Researcher: This site on the antirestriction protein ArdR mixes aromatic rings, charges of both signs and exposed backbone. How does a nanobody cover the rings while still satisfying the polar groups?

The target is: MTQLIEALRATATRWRAGNQEHPGGVVLVWEGEVYGWKNELRDPESERPGTYAVDKAGVVFKAEGGDNYNGAKAWVAVDPDGR

The starting nanobody is: QVQLQESGGGLVQAGGSLTLSCAVSGLTSDDYTIGWFRQAPGKEREFVAAIYLKDDDIYYTDSVKGRFTISRDNAKNTVFLQMNSLKPEDTAVYYCAAGQNKRYWYLLSAEEYDYWGQGTQVTVSS

Structure prediction before any mutation:
């Protein structure tokens, strides 16, 4: 979990450095690769379950619930401390 | 009625850059996604990038990640595709399209877009 979170943060940071016209919001990551960005954390149904979103503070969220046809049901914070 | 017109295509050497524009008119709401697709000879149209006009959410296909940037102007009448580090395999007719399905995996399908431009040719020479 900790190594995954660190990798997601690093990936998002690299993307943000090259995409400064899209500040803030969340960077969308699927299978370790950035594929999109939203101006804020919202609309889990627009993403597949298992997608990650990383905000500017480095907080990682996972799209959970639902299915690939209906999209995810919620963004759930990934707790780096295991909580 | 929704109308889309692409411009900015042309011939460029590998490693070069182009900016494509999609002039959009006739939208009755901001609940549209504008997508860029491309079609190389003998291939089906493939998704390149998209922007959701209500929130400016953006999406890219893997093959253009880091090289192409989608954006729109402040008046929100024009969507741009900035293409850098162009390669011969980017050679294609590029289309912009408008649709109302904001789910990412549906944005990959040309069938989810109701309105299409006529296309602009991009040719990248080696």
């Amino acid at each position: 979990m900790t190594q995954l979170i660190e990798a997601l943060r690093a990936t998002a940071t690299r993307w943000r450095a090259g995409n400064q016209e899209h500040p803030g919001g969340v960077v969308l990551v699927w299978e370790g690769e950035v594929y999109g960005w939203k101006n804020e954390l919202r609309d889990p149904e627009s993403e597949r379950p298992g997608t990650y979103a990383v905000d500017k503070a480095g907080v990682v969220f996972k799209a959970e619930g639902g299915d690939n046809y209906n999209g995810a049901k919620a963004w759930v914070a990934v707790d780096p401390d295991g909580r | 009625q929704v109308q889309l017109q692409e411009s900015g295509g042309g011939l460029v050497q590998a490693g070069g850059s182009l900016t494509l524009s999609c002039a959009v008119s006739g939208l009755t709401s901001d609940d549209y996604t504008i997508g860029w697709f491309r079609q190389a000879p003998g291939k089906e149209r493939e998704f390149v990038a998209a922007i959701y006009l209500k929130d400016d959410d953006i999406y890219y296909t893997d093959s253009v990640k880091g090289r192409f940037t989608i954006s729109r102007d402040n008046a929100k009448n024009t969507v741009f595709l900035q293409m850098n580090s162009l390669k011969p395999e980017d050679t294609a007719v590029y289309y912009c399209a408008a649709g109302q399905n904001k789910r990412y995996w549906y944005l990959l399908s040309a069938e989810e877009y109701d309105y299409w431009g006529q296309g602009t040719q991009v040719t990248v020479s080696s």

Modeller: All the structures and binding effects here are computed, and none is measured. Numbering runs sequentially along each chain, not by an antibody scheme. Initially, the binder's CDR2 and neighbouring framework pair with the target strand carrying Tyr35 and Trp37, while CDR3 lies against the target's Ser46 to Arg48 and Asn68 to Gly71.

Researcher: The first round is Asp56Phe + Ile58Thr + Trp105Val. What happens?

Modeller: Predicted binding is much weaker, with no reliable placement of the binder. In CDR2, Asp56 only grazes the target, but Ile58 rests against its Trp15, His22 and Trp37. In CDR3, Trp105 spans both target stretches. Shrinking those last two side chains plausibly costs hydrophobic contact, though the blame cannot be divided.

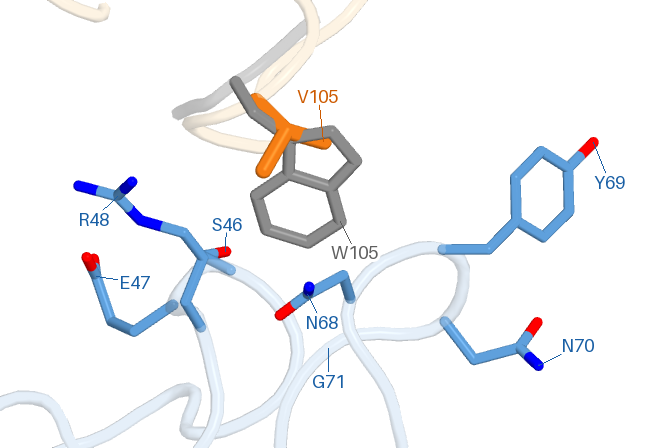
Trp105Val near target Ser46 to Arg48 and Asn68 to Gly71, with the old side chain gray, the new one orange and target residues blue. Throughout, dashed lines are the polar contacts of just the one model drawn; the description keeps to bonds found in a majority of the models.

Researcher: What about Ile58Arg + Lys102Leu + Tyr104Trp?

Modeller: This is a far poorer predicted binder, again without a trustworthy arrangement. It puts charge beside the target's aromatic cluster, removes the CDR3 salt bridge from Lys102 to target Asp43, and enlarges the ring lying against target Tyr35. Any of these could contribute.

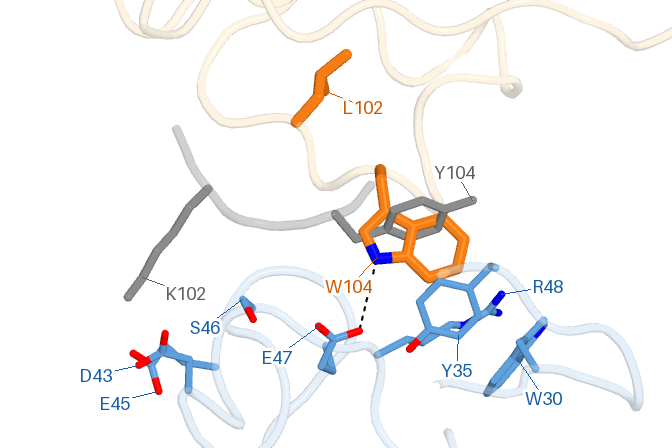
Tyr104Trp and Lys102Leu near target Tyr35, Asp43 and Ser46.

Researcher: And Tyr106Val alone, in CDR3?

Modeller: Predicted affinity hardly moves. Tyr106 hydrogen bonds to the backbone of target Tyr69, whereas valine makes no lasting contact, so that bond seems dispensable. The starting design remains the current lead.

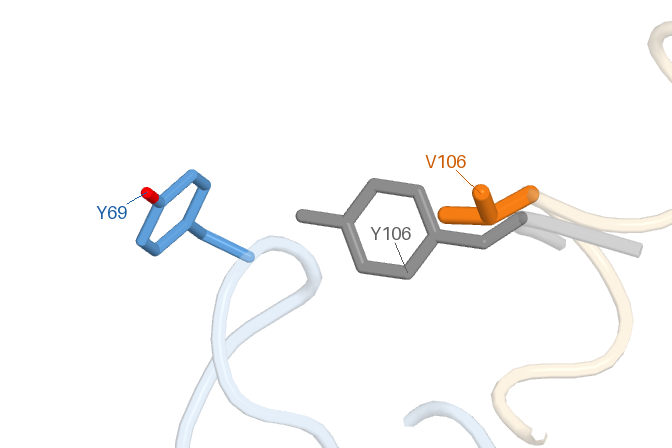
Tyr106Val beside target Tyr69.

Researcher: How does Asp57Tyr fare, in CDR2?

Modeller: It is expected to hurt badly, and the model cannot settle on a complex. Asp57 forms salt bridges with the target's Lys38 and Arg42. A bulky neutral ring cannot replace them, which suggests they outweigh any repulsion from the target's nearby Asp43.

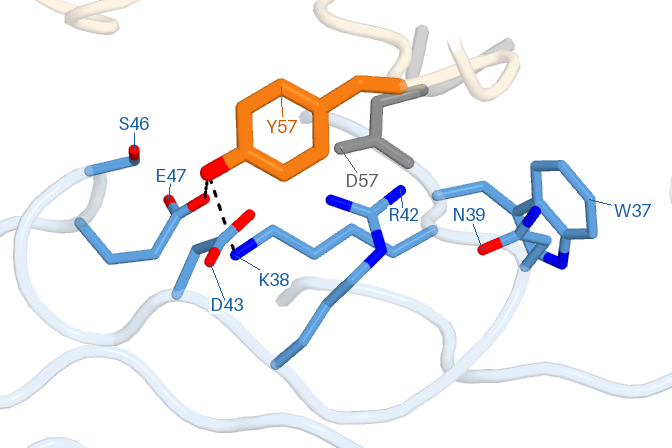
Asp57Tyr among target Lys38, Arg42 and Asp43.

Researcher: Next comes Asp55Thr + Asp56Ala + Lys102Ala.

Modeller: Predicted binding is about the same, so these are not kept. At CDR2 position 55, threonine replaces a salt bridge to target Arg42 with a hydrogen bond. Ala56 only brushes the target, and Ala102 gives up the bridge to its Asp43. Unlike Asp57, these charged residues appear replaceable, at least together.

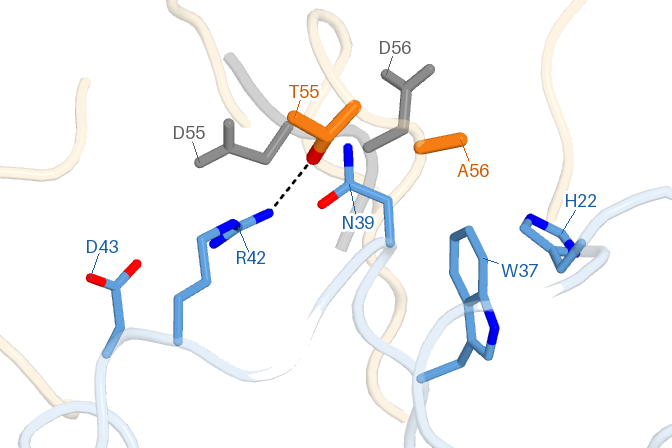
Asp55Thr and Asp56Ala near target His22, Trp37 and Arg42.

Researcher: What does Asp55Ser + Arg103Asn + Tyr104Phe do?

Modeller: It leaves predicted affinity roughly level, and the current lead stands. Ser55 hydrogen bonds to target Arg42. In CDR3, position 103 trades a hydrogen bond with the backbone of target Tyr69 for contact with Ser46. Phe104 sits more loosely than tyrosine, losing the target's Tyr35 and the backbone bond to its Ser46. New contacts from the binder's Asp57 and Lys65 may compensate.

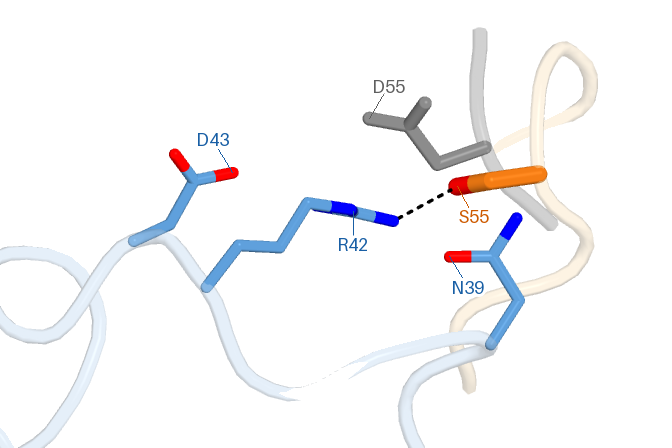
Asp55Ser near target Asn39, Arg42 and Asp43.

Researcher: And Ile58Lys by itself?

Modeller: The design is far less likely to bind, by the model, and has no dependable position on the target. Isoleucine offers hydrocarbon to the target's Trp15, His22 and Trp37. A long, charged side chain probably suits that cluster poorly, as arginine may have earlier.

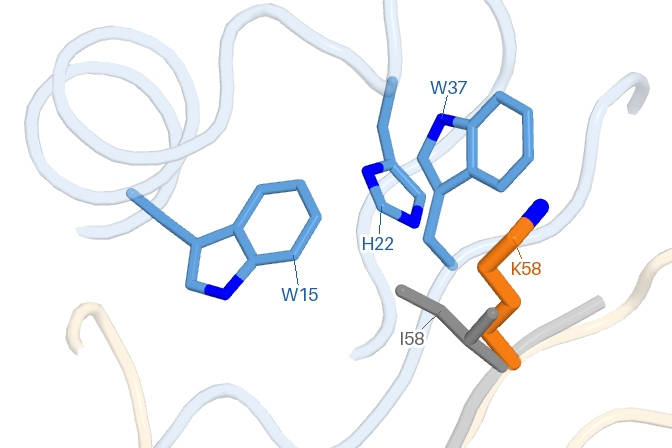
Ile58Lys facing target Trp15, His22 and Trp37.

Researcher: Now take Tyr59Leu + Arg103His + Tyr104Gln.

Modeller: Predicted affinity falls sharply, and no convincing complex emerges. Tyr59, in CDR2, lies against the target's Leu28 and Tyr35 and hydrogen bonds to its Lys38 and Glu47. Leucine has no hydroxyl for such bonds, but positions 103 and 104 change too, so the cause is unresolved.

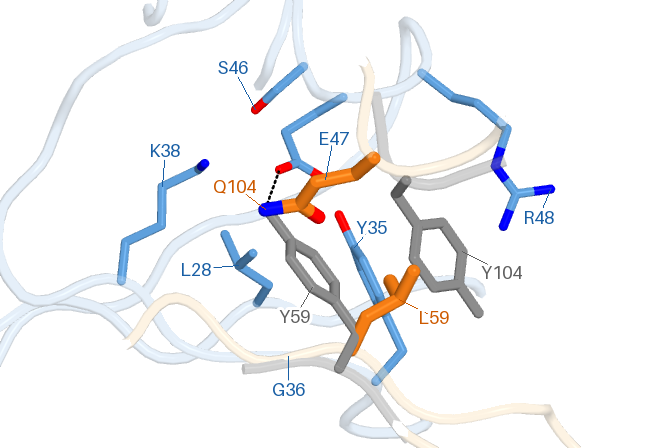
Tyr59Leu and Tyr104Gln near target Leu28, Tyr35, Lys38 and Glu47.

Researcher: What comes of Asp55Tyr?

Modeller: Predicted binding is much stronger, and this becomes the current lead. Tyrosine gives up the salt bridge but still lies against target Arg42, and a negative charge near target Asp43 disappears. Serine and threonine also removed that charge, without net gain in their combinations, so I suspect the ring matters, since aromatic faces pair well with arginine. The binder's Asp57 and Lys65 also gain hydrogen bonds to the backbone of target Asn39 and Val34, respectively.

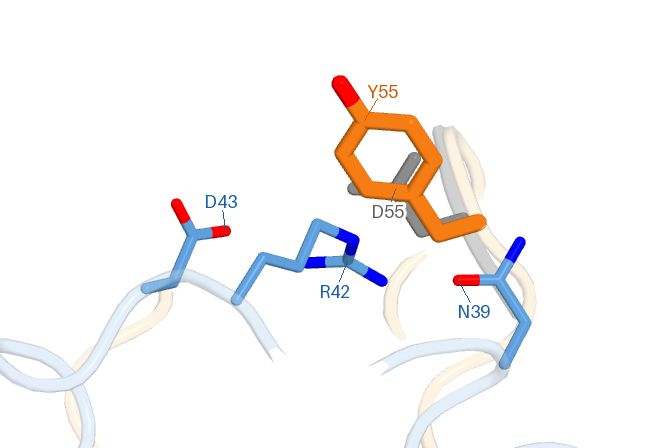
Asp55Tyr near target Asn39, Arg42 and Asp43.

Researcher: From there, what about Tyr55Pro + Tyr59Arg + Tyr104His?

Modeller: That makes a much poorer predicted binder, which the model cannot place with confidence. It replaces the tyrosines that meet the target's Arg42, Leu28 and Tyr35. Proline also constrains the backbone, and Arg59 could bring like charge toward target Lys38. No single mutation can be blamed.

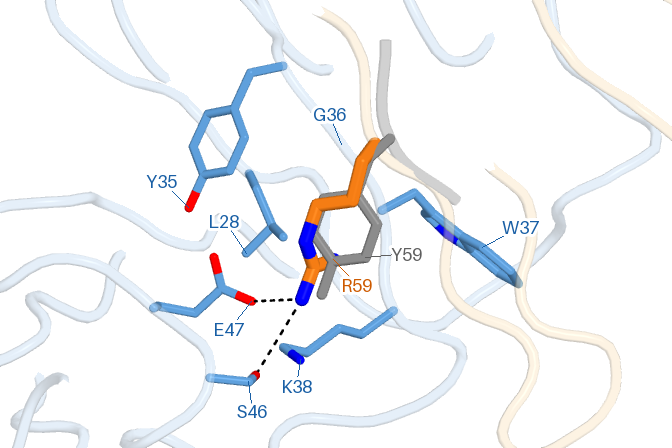
Tyr59Arg near target Leu28, Tyr35, Lys38 and Glu47.

Researcher: How about Trp105Phe?

Modeller: Predicted affinity rises, so it joins Tyr55 in the current lead. Tryptophan touches the target from Ser46 to Arg48 and around Asn68, hydrogen bonding to that residue's backbone. Phenylalanine keeps only the contact with target Tyr69, while the binder's Lys65 gains one with Tyr35. These contacts do not readily explain the improvement.

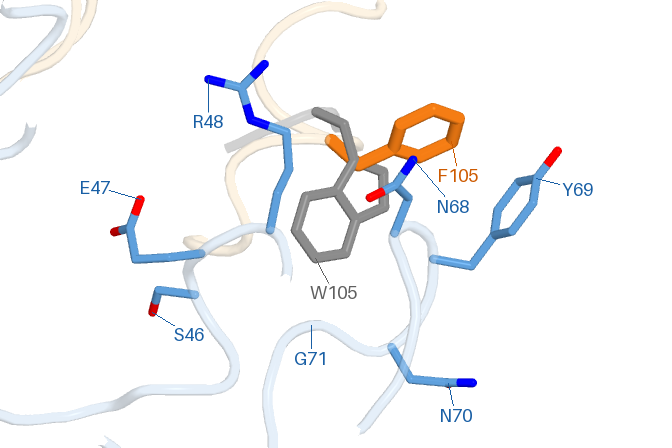
Trp105Phe near target Arg48, Asn68 and Tyr69.

Researcher: And Ile58Val?

Modeller: Predicted binding is essentially unchanged, and the mutation is not adopted. Valine no longer reaches target Trp15, but still meets His22 and Trp37 and keeps the backbone pairing with Trp37. The binder's Tyr60 and Thr69 gain hydrogen bonds to target His22 and Glu21, respectively, perhaps offsetting the loss.

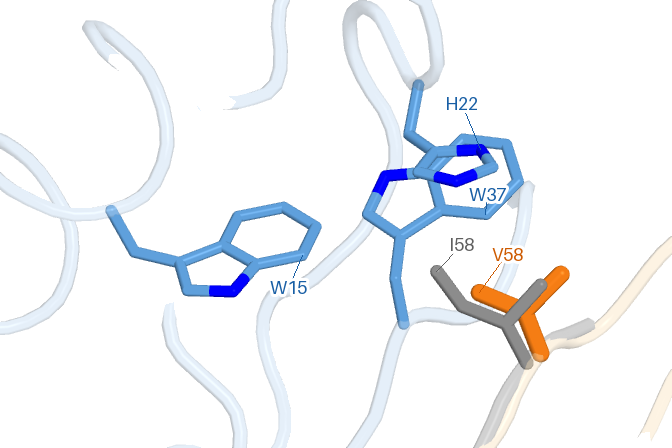
Ile58Val facing target Trp15, His22 and Trp37.

Researcher: Does Glu112Leu, in CDR3, change anything?

Modeller: It is expected neither to help nor to hurt appreciably. Neither side chain makes a persistent contact with the target, and the current lead keeps its glutamate.

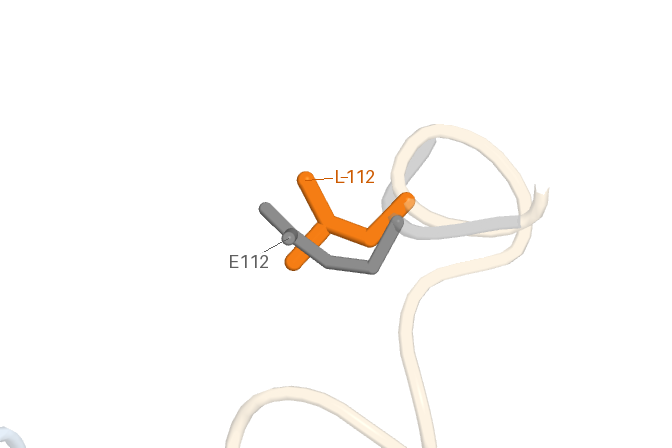
Glu112Leu, with no target residue close enough to be drawn.

Researcher: What follows from Tyr55Leu + Tyr104Trp + Tyr106Gly?

Modeller: Predicted binding is far weaker. Leu55 still meets target Arg42, but without an aromatic face. Trp104 only skims the target, losing Tyr35 and the backbone bond to Ser46, and Gly106 drops a faint contact with target Tyr69. Poor fit at 104 is plausible, as is a looser loop from glycine, but neither is isolated.

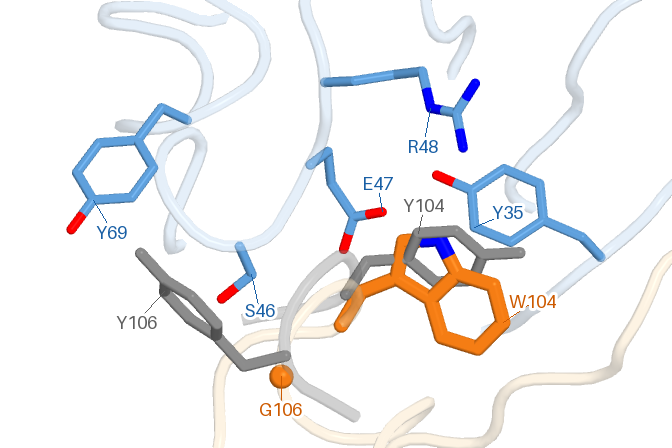
Tyr104Trp and Tyr106Gly near target Tyr35, Ser46, Arg48 and Tyr69.

Researcher: What about Arg103Leu?

Modeller: The design is less likely to bind, by the model. In the current lead, Arg103 touches the target's Ser46 and Asn70, while leucine reaches only Asn70. Asparagine was tolerated in an earlier combination, so this polar patch may prefer a polar partner without needing a charge.

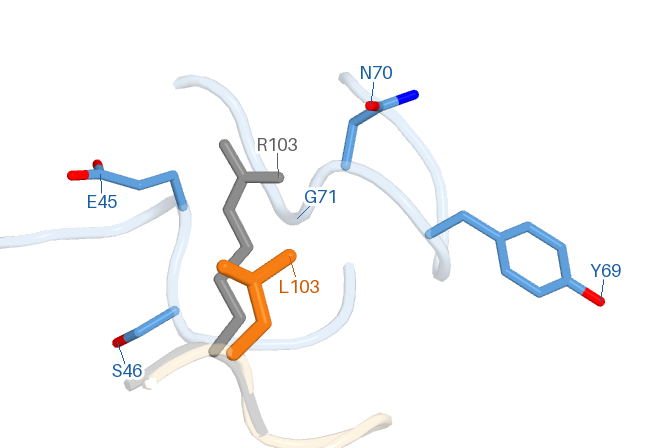
Arg103Leu near target Ser46 and Asn70.

Researcher: And Tyr104Asn?

Modeller: Predicted affinity falls steeply. Asparagine preserves the backbone hydrogen bond to target Ser46 but loses the ring's contacts with Tyr35 and Arg48, and the binder's Tyr59 loses some contact with target Glu47. Since phenylalanine was tolerated in combination, even sitting loosely, I infer that a ring of about this size matters.

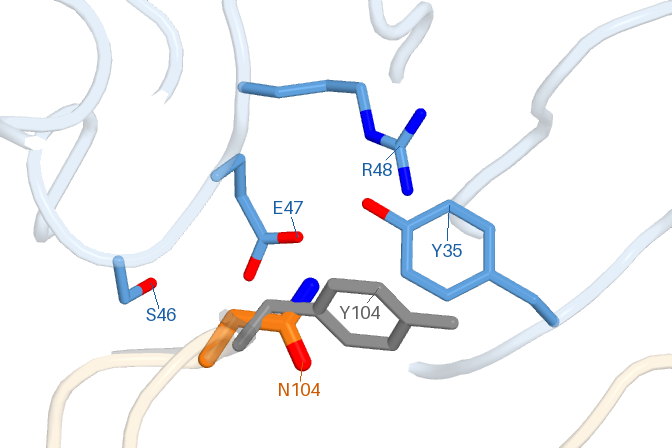
Tyr104Asn near target Tyr35, Ser46 and Arg48.

Researcher: How does Asp56Gly + Ile58Val + Phe105Trp compare?

Modeller: It is a better predicted binder and becomes the current lead. Gly56 just grazes target Trp37, as aspartate did. Val58 holds the target's His22 and Trp37, and the binder's Tyr60 gains a hydrogen bond to His22. Trp105 recovers its broad footprint and its bond to the backbone of target Asn68. Valine alone was neutral and tryptophan earlier trailed phenylalanine, so glycine or the combination may be responsible, but no variant separates them.

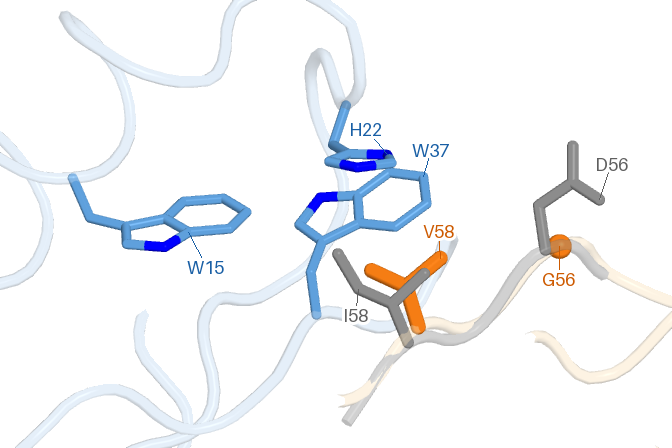
Ile58Val and Asp56Gly near target Trp15, His22 and Trp37.

Researcher: Then Gly56Tyr + Asp57Gln + Val58Glu?

Modeller: Together they are expected to hurt greatly. Tyr56 adds contact with the target's Trp37 and Asn39, Gln57 hydrogen bonds to its Lys38, Asp43 and Ser46, and Glu58 bonds to its His22. However, the salt bridges to target Lys38 and Arg42 vanish, and a charge now lies against Trp37. Those costs may outweigh the new contacts.

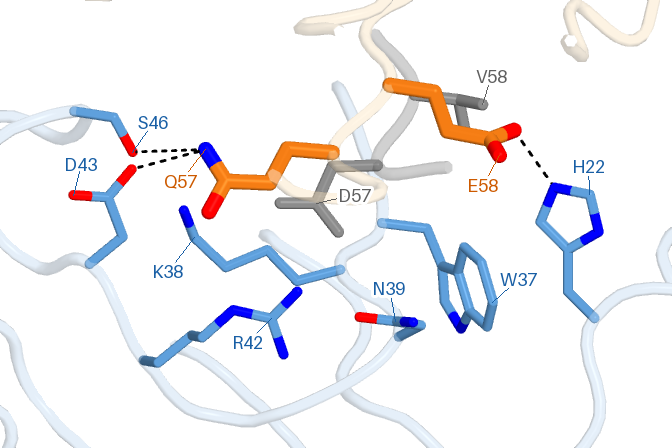
Asp57Gln and Val58Glu near target His22, Trp37, Lys38 and Arg42.

Researcher: What does Val58Leu do?

Modeller: Predicted binding is much weaker. Leucine keeps valine's contacts with target His22 and Trp37, but the binder's Tyr55, Tyr60 and Thr69 lose interactions with the target's Asn39, His22 and Glu21, respectively. Valine and isoleucine branch next to the backbone, which suits an extended strand. Leucine branches farther out and may nudge its neighbours out of position.

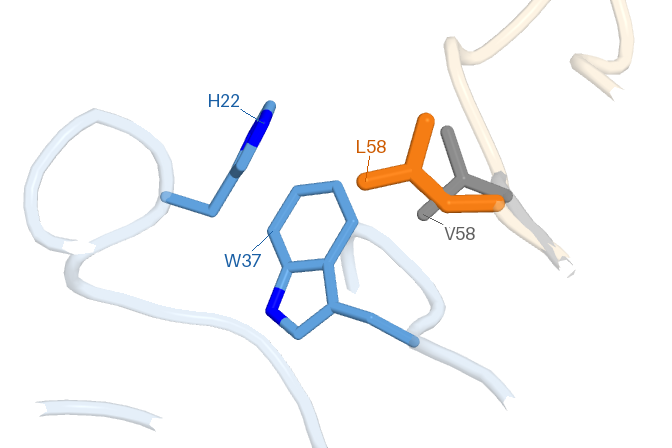
Val58Leu facing target His22 and Trp37.

Researcher: Which design comes out best overall?

Modeller: The one carrying Asp55Tyr + Asp56Gly + Ile58Val, with Trp105 restored. It is a far better predicted binder than the start, and its interface is modelled with confidence.

Its sequence is: QVQLQESGGGLVQAGGSLTLSCAVSGLTSDDYTIGWFRQAPGKEREFVAAIYLKYGDVYYTDSVKGRFTISRDNAKNTVFLQMNSLKPEDTAVYYCAAGQNKRYWYLLSAEEYDYWGQGTQVTVSS

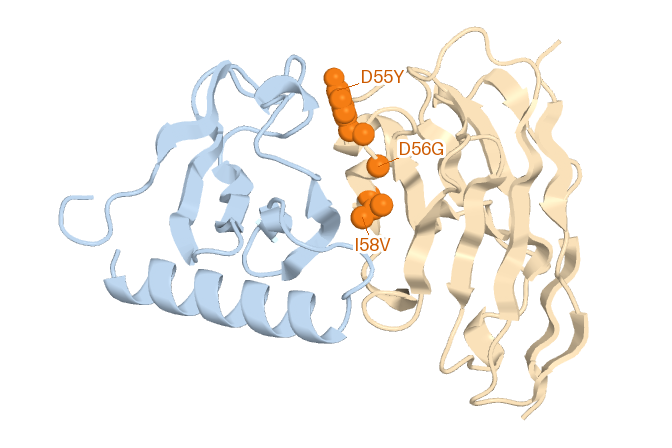
The whole final complex, with the target pale blue, the binder pale orange and side chains that differ from the start as orange spheres.

Researcher: So what does this target want from a binder?

Modeller: The predictions favor a closely fitted CDR2, with backbone pairing from binder positions 58 and 60 to the target's Trp37 and Tyr35. They favor tyrosine at 55 against target Arg42, aspartate at 57 bridging Lys38 and Arg42, and valine or isoleucine at 58 against His22 and Trp37. Tyr59 supplies both a ring and a hydroxyl and looks worth keeping, although it was never changed alone.

In CDR3, they favor a polar residue at 103, a tyrosine-sized ring at 104 and an aromatic residue at 105, where the choice between phenylalanine and tryptophan may depend on the rest of the design. Positions 102, 106 and 112 appear more forgiving. They argue against losing the charge at 57, placing a charge or leucine at 58, putting leucine at 103, or giving up the ring at 104. Added contacts alone do not guarantee stronger predicted binding here.